The binder covers a surface of strands and loops, rich in lysine, arginine and tyrosine, on a ricin B lectin domain-containing protein from Hepatospora eriocheir. It is a 68-residue minibinder that meets this surface with its second and third helices. All structures here are predictions, and the outcomes are computed from them, not measured.

Target sequence: MRLLIFKLISCVFFTTEKGFLTVNDRGILTVDSNEKNAGNFEFIHLNRDQSTSFKLKFGKNFIVKKKGKNNYFYLSSGSGKNDFFTMKLVPTNSGNKFHINHNGECLSLLKNSYNQTVTRNDCGDDNVLLFNYHKVIGHEPQIIS

Starting binder: SRKERIVAVLLVEFNRLEQEGGMSKLDIYKYLAEELKRMFAPEAKSEDDLEDMIDDVLFALQAAVKAQ

The two are predicted to dock like this:
Amino acid sequence: MRLLIFKLISCVFFTTEKGFLTVNDRGILTVDSNEKNAGNFEFIHLNRDQSTSFKLKFGKNFIVKKKGKNNYFYLSSGSGKNDFFTMKLVPTNSGNKFHINHNGECLSLLKNSYNQTVTRNDCGDDNVLLFNYHKVIGHEPQIIS
Amino acid sequence: SRKERIVAVLLVEFNRLEQEGGMSKLDIYKYLAEELKRMFAPEAKSEDDLEDMIDDVLFALQAAVKAQ
């Protein structure tokens, strides 16, 4: 019966036009062009009002926003009430894609040497990430080995 | 510069810890961040300034690790 709890938590990887969502060696949320480096994430749905709010887990850690001058997202062992995301549907010709939102802003790429993931309030900005995700569940093929 | 000297020392330490095994790269960066925190805390003007000083060195270290 303990495995039923794990079955309620989806394991996914994310694709964008700019590459694969992942976490680098410093634990910073980034985008990598190499499929081999794609991160495996888990949705942790908030058990309230059946909202679309969720936390993102990578291994044993959560994705949280760094406070201060450098406002990237990174791995932390804990998460607070403000470290949740929502997903907003974006219909396209090739199917449904998603914005991932944090605090009303869209997850976006800051193009630098580290390809940091940041937020932007203009969700129409060219640097806003447009996501697909691919579930890894018992009935679907493994996407990455 | 002071930053370059700190990065050079940390690169040696990074490589030594990686060679020994037992720590992931993530663990090594977290460990070195704590050492930097102790070094910079007396001279930092605020918690935010301290975090910025540490990040500045860690980004340079990350670049040095990638370049070697």

Each step changes the working design, the best so far, and is compared with it. Substitutions always refer to the binder.

## Step 1: Positions 30 and 59

What does K30I/F59L do?

Result: The modelled interaction gets weaker. Binder K30, in helix 2, has no steady target contact, but F59, in helix 3, lies against target R26, I28, Y72 and Y114. Leucine may cover this patch less well than a flat ring, though the variant cannot be placed reliably enough to tell.

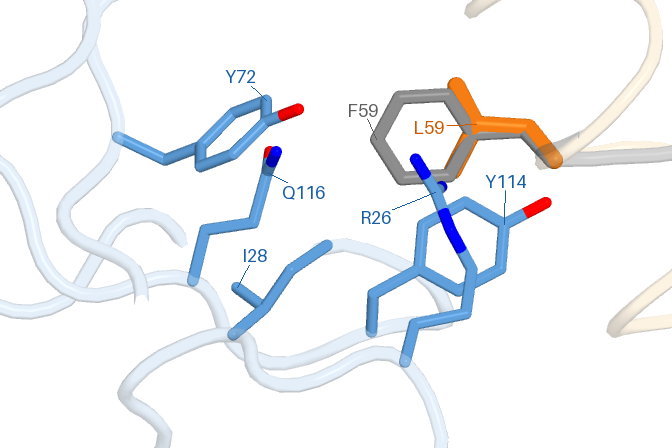
F59L is overlaid on the earlier pose near target R26, I28, Y72 and Y114, with the old side chain gray, the new one orange and target residues blue. Here and below, any dashes link polar atoms that lie close in one sampled model; the text counts only contacts that most of the models share.

## Step 2: Positions 51 and 55

How does E51Y/D55N fare?

Result: The predicted effect is negative. In helix 3, E51 forms a salt bridge with target K66, while D55 forms one with target R26 and hydrogen-bonds to Y72. The new binding position is uncertain, but removing two negative charges opposite basic residues is a plausible cause.

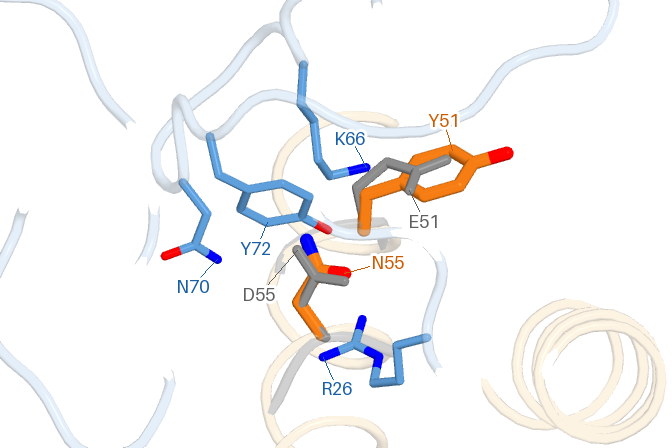
D55N and E51Y are overlaid on the earlier pose near target R26, K66, N70 and Y72.

## Step 3: Positions 26 and 59

What follows from L26A/F59L?

Result: This variant is expected to be a weaker binder. Binder L26, in helix 2, rests against target R26 and makes a backbone hydrogen bond with D25. Both substitutions shrink contacting side chains, and no dependable pose emerges. F59L has now appeared in two losses, though never alone.

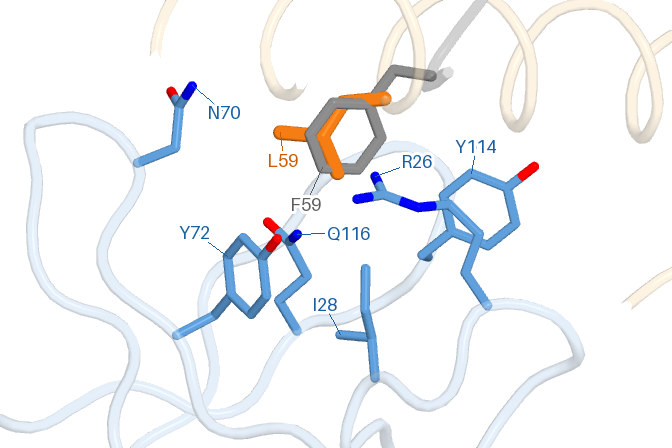
F59L is shown with target R26, I28, Y72 and Y114.

## Step 4: Position 26

What happens with L26Y?

Result: The modelled interaction gets stronger. The tyrosine keeps the backbone hydrogen bond to target D25 and the contact with R26, and also reaches G27. Its broad ring probably covers more of this surface than leucine can. L26Y joins the working design.

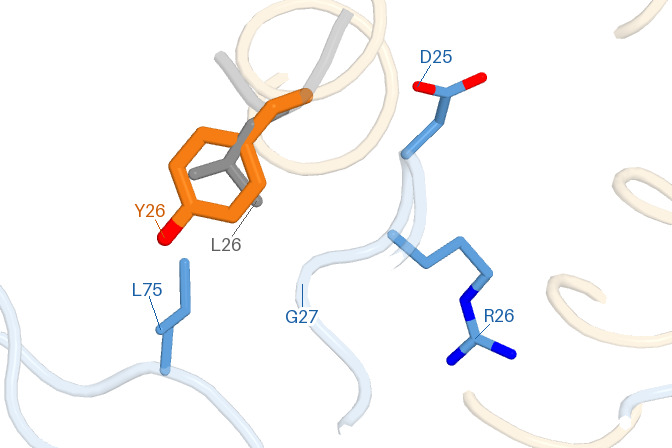
L26Y is shown with target D25, R26, G27 and L75.

## Step 5: Positions 29, 52 and 55

What is the effect of Y29F/D52W/D55E?

Result: The combination is predicted to be very harmful. In the working design, Y29 in helix 2 touches target D25 and R26, and D52 in helix 3 touches K69. D55 bonds to target R26, Y72 and now N70. A bulky tryptophan or longer acid could upset this arrangement, but the variant's pose is too uncertain to say.

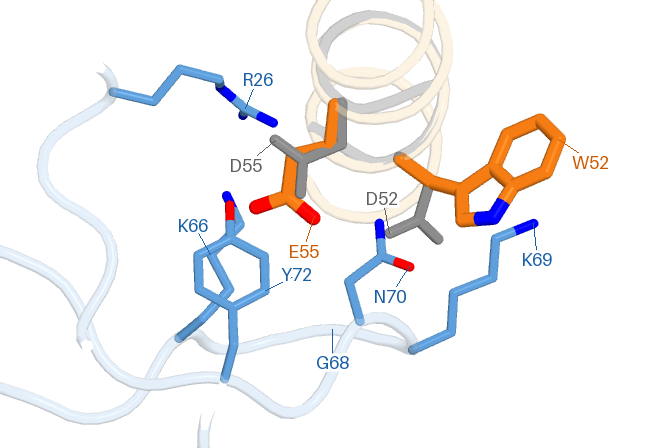
D55E and D52W are overlaid on the earlier pose near target R26, K69, N70 and Y72.

## Step 6: Positions 55 and 58

How does D55N/L58Y compare?

Result: The modelled interaction gets much weaker, and the binder has no clear placement. Both D55 and its helix 3 neighbour L58 contact target R26. Asparagine keeps aspartate's shape but cannot form the salt bridge, and tyrosine may crowd the arginine.

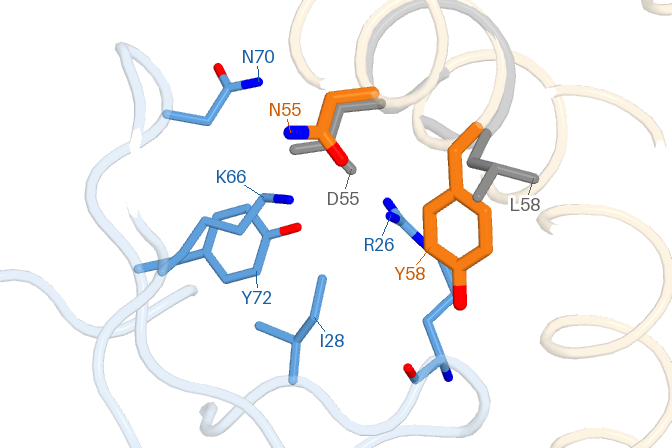
D55N and L58Y are overlaid on the earlier pose near target R26, I28, N70 and Y72.

## Step 7: Positions 26 and 55

What comes of Y26R/D55L?

Result: A much weaker binder is expected. Arginine at binder position 26 would bring a positive charge beside target R26, while leucine cannot make D55's side-chain bonds to target R26, N70 and Y72. Either could explain why the prediction does not settle on a pose.

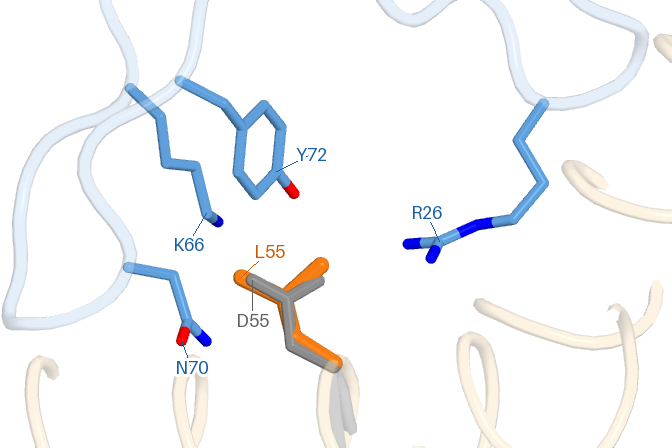
D55L is overlaid on the earlier pose near target R26, K66, N70 and Y72.

## Step 8: Positions 48 and 62

What does D48E/Q62E change?

Result: The predicted effect is positive. In helix 3, the longer E48 reaches target G68, where D48 had no steady contact. E62 keeps glutamine's contacts with target R26 and Y114 and adds a salt bridge to R26. Binder D52 also gains a hydrogen bond to the target K69 backbone, and D55 now touches K66. Reach and charge may both help, and both substitutions are kept.

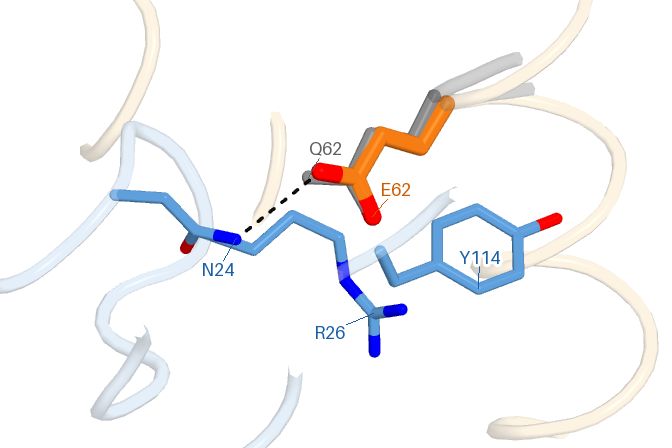
Q62E is shown with target N24, R26 and Y114.

## Step 9: Positions 3 and 31

How does K3Q/Y31F turn out?

Result: The pair is predicted to be helpful and is carried forward. Neither position 3, in helix 1, nor position 31, in helix 2, has steady contact with the target before or after. Binder D56, in helix 3, gains a salt bridge with target K69, but the contacts do not show how these substitutions bring that about.

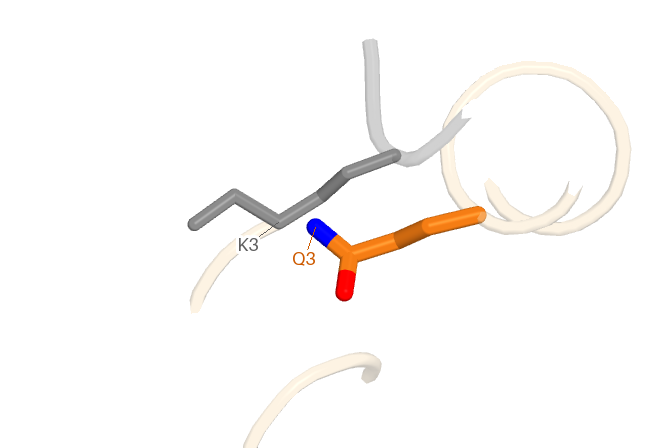
K3Q is shown with no target residue close enough to draw.

## Step 10: Positions 26, 29 and 59

What happens with Y26V/Y29W/F59E?

Result: The predicted effect is strongly negative. Binder Y26 now spans target D25, R26, G27 and L75, with Y29 alongside, and F59's patch includes target Q116. The variant removes two of these rings and enlarges the third. Lost packing is a reasonable guess, although the new pose is unreliable.

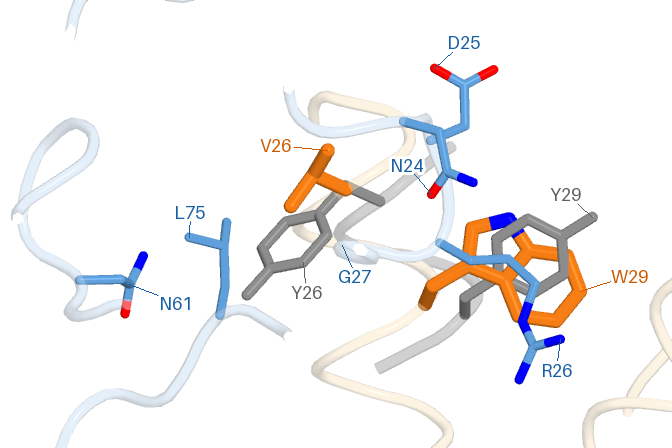
Y26V and Y29W are shown with target D25, R26, G27 and L75.

## Step 11: Positions 51 and 55

What does E51P/D55W do?

Result: The modelled interaction becomes far weaker, with no trustworthy pose. Neither new residue can keep the salt bridges from E51 to target K66 and from D55 to target R26. Proline may also distort helix 3, and tryptophan is very large for aspartate's polar site.

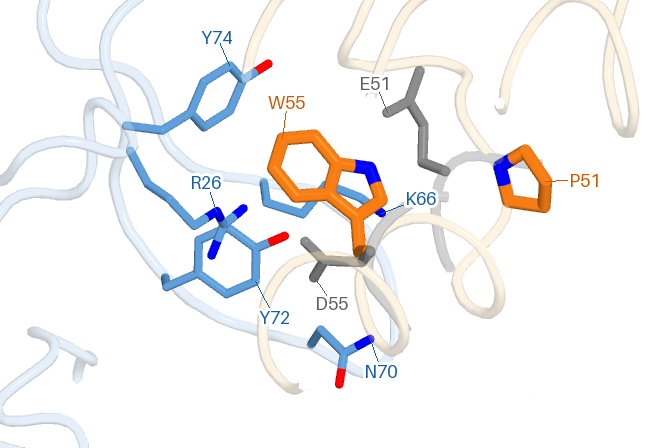
D55W and E51P are shown with target R26, K66, N70 and Y72.

## Step 12: Positions 52, 56 and 58

How does D52H/D56Y/L58W fare?

Result: This variant is expected to be a far weaker binder. D52 and D56 both engage target K69, and L58 touches target R26. Three rings here remove two negative charges and add bulk, which probably suits the basic surface poorly. Where the variant sits remains unclear.

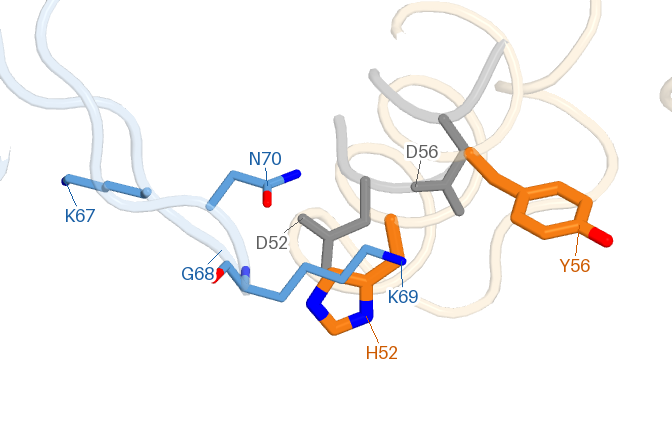
D52H and D56Y are overlaid on the earlier pose near target K67, G68, K69 and N70.

## Step 13: Position 52

What follows from D52N?

Result: The substitution is predicted to be harmful. Asparagine still touches target K69 and hydrogen-bonds to its backbone, while binder D55 loses its contact with K66. Since shape and local contacts barely change, the negative charge itself probably matters beside this lysine-rich loop.

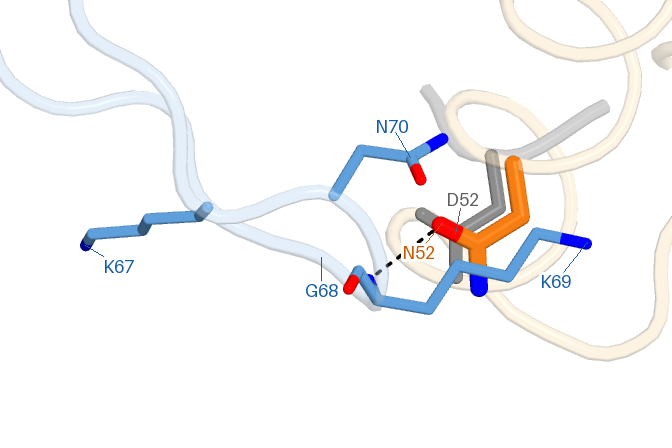
D52N is shown with target K67, G68, K69 and N70.

## Step 14: Positions 35, 51 and 54

What is the effect of E35Q/E51D/I54A?

Result: A stronger binder is expected, and all three substitutions are kept. Positions 35, in helix 2, and 54, in helix 3, have no steady target contact either way. The shorter D51 gives up the salt bridge and only grazes target K66. In the new working design, D52 pairs with that lysine and also touches G68. This handover may help, but no single substitution can be credited.

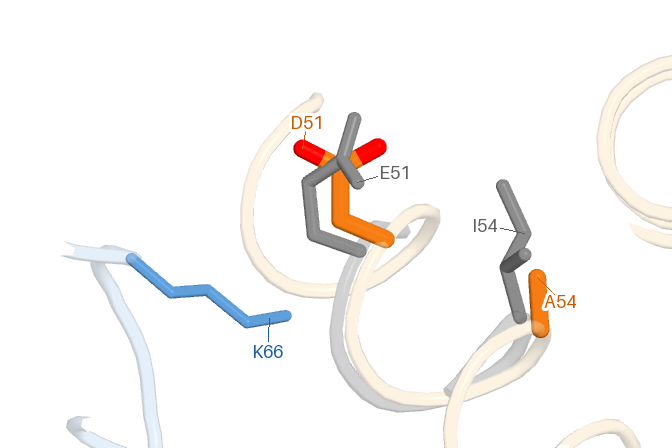
E51D and I54A are shown with target K66.

## Step 15: Positions 52 and 59

How does D52N/F59Y compare?

Result: The modelled interaction weakens sharply. N52 retains only contact with target K69, losing the K66 salt bridge, the G68 contact and the hydrogen bond to the K69 backbone. Y59 gains a hydrogen bond to target Q116 but leaves I28 and Y72, and binder Y26 stops packing against target D25. D52N already hurt alone, so the tyrosine's share is uncertain.

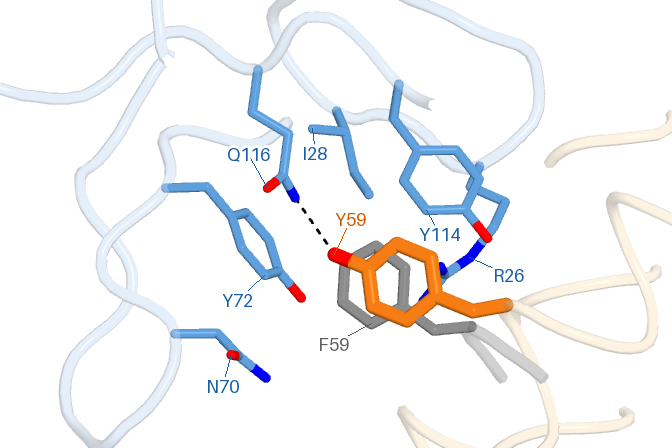
F59Y is shown with target R26, I28, Y72, Y114 and Q116.

## Step 16: Positions 55 and 56

What comes of D55E/D56S?

Result: The predicted effect is large and negative. E55 keeps the hydrogen bonds to target N70 and Y72 but loses the R26 salt bridge, suggesting that length matters as well as charge. S56 gives up the salt bridge to target K69. Binder D52 also loses its links to target K66, G68 and the K69 backbone.

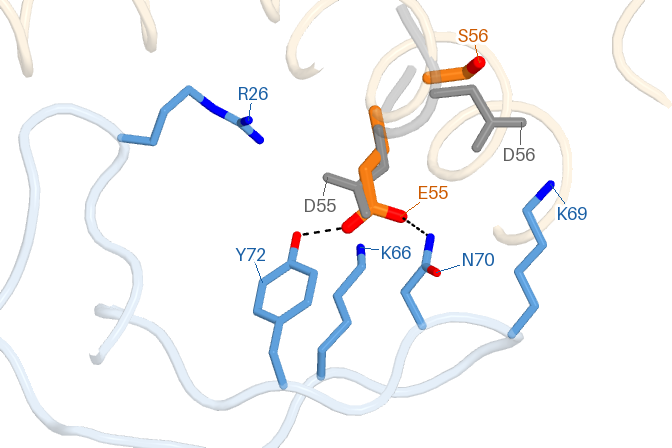
D55E and D56S are shown with target R26, K66, K69, N70 and Y72.

## Step 17: Positions 52 and 59

What does D52T/F59N change?

Result: The pair is predicted to be highly harmful. T52 has no steady hold on the target's lysine-rich loop. N59 hydrogen-bonds to target R26 and touches Y114, but loses I28, Y72, Q116 and the backbone hydrogen bond with Y114. Binder K25 gains a salt bridge to target D25 as Y26 stops packing there. The new polar bonds apparently cannot make up for the losses.

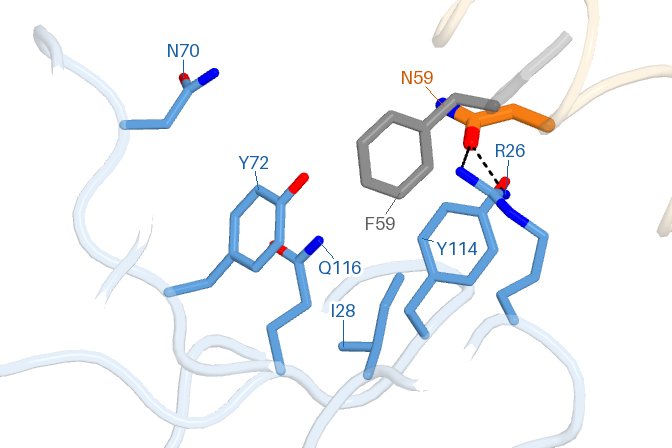
F59N is shown with target R26, I28, Y72, Y114 and Q116.

## Step 18: Positions 55 and 62

How does D55E/E62D turn out?

Result: A much weaker binder is expected. Both positions stay acidic, yet both lose their salt bridges to target R26, and D62 no longer reaches Y114. Binder Y26, D52 and F59 also lose packing against target D25, G68 and Q116, respectively. Each acid seems to need a particular length to meet the arginine.

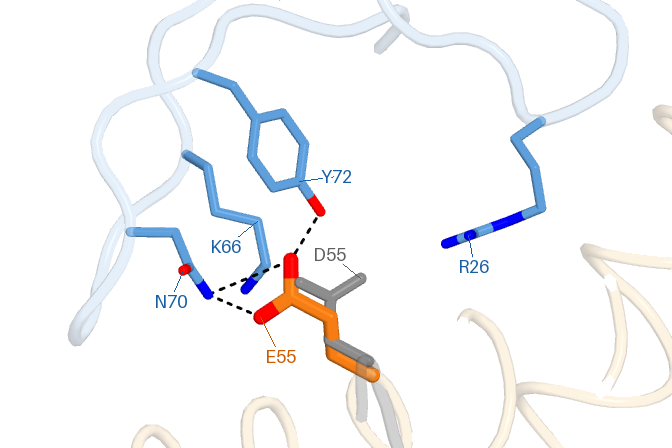
D55E is shown with target R26, K66, N70 and Y72.

## Step 19: Positions 26 and 52

What happens with Y26V/D52P?

Result: The modelled interaction gets much weaker, and the binder cannot be placed with confidence. Valine is probably too small to match tyrosine's spread from target D25 to L75. Proline removes D52's salt bridge to target K66 and may kink helix 3.

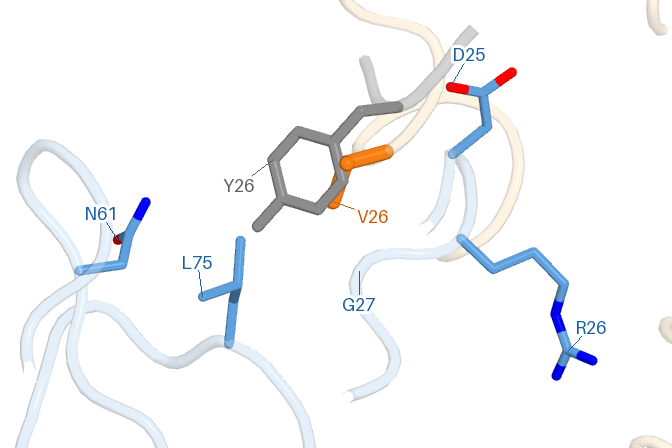
Y26V is shown with target D25, R26, G27 and L75.

## What this target wants

The best design comes from step 14 and carries K3Q/L26Y/Y31F/E35Q/D48E/E51D/I54A/Q62E. It is expected to be a far stronger binder than the start, and its interface is predicted with confidence.

Final binder: SRQERIVAVLLVEFNRLEQEGGMSKYDIYKFLAEQLKRMFAPEAKSEEDLDDMADDVLFALEAAVKAQ

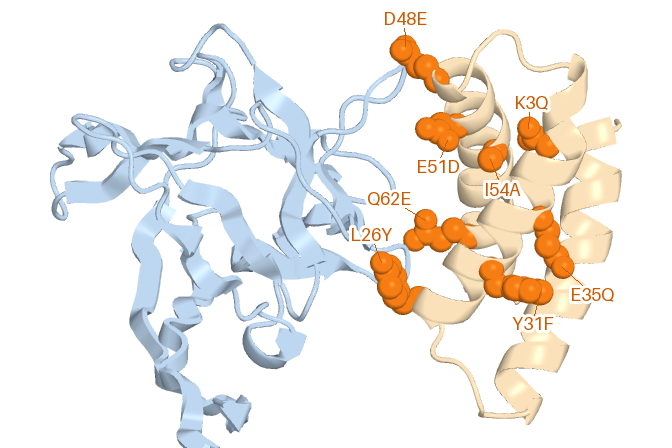
The whole final complex shows the target in pale blue, the binder in pale orange and the side chains that differ from the start as orange spheres.

The predictions favor a binder that surrounds target R26 with rings and acids. Tyrosine at binder position 26, the one gain traced to a single substitution, covers target D25, R26, G27 and L75, with binder Y29 and K25 alongside. Phenylalanine at 59 spans target R26, I28, Y72, Y114 and Q116.

Along helix 3, they favor acids of particular lengths. Aspartate at 55 and glutamate at 62 both pair with target R26, and the aspartate also bonds to N70 and Y72. Aspartates at 52 and 56 pair with target K66 and K69, while glutamate at 48 reaches K67 and G68. The salt bridge from binder position 51 appears dispensable.

The predictions argue against neutralizing D52, putting prolines or bulky rings among the acids, shrinking Y26, or replacing D55 or F59. Only the first was tested alone, so the other warnings rest on combined substitutions.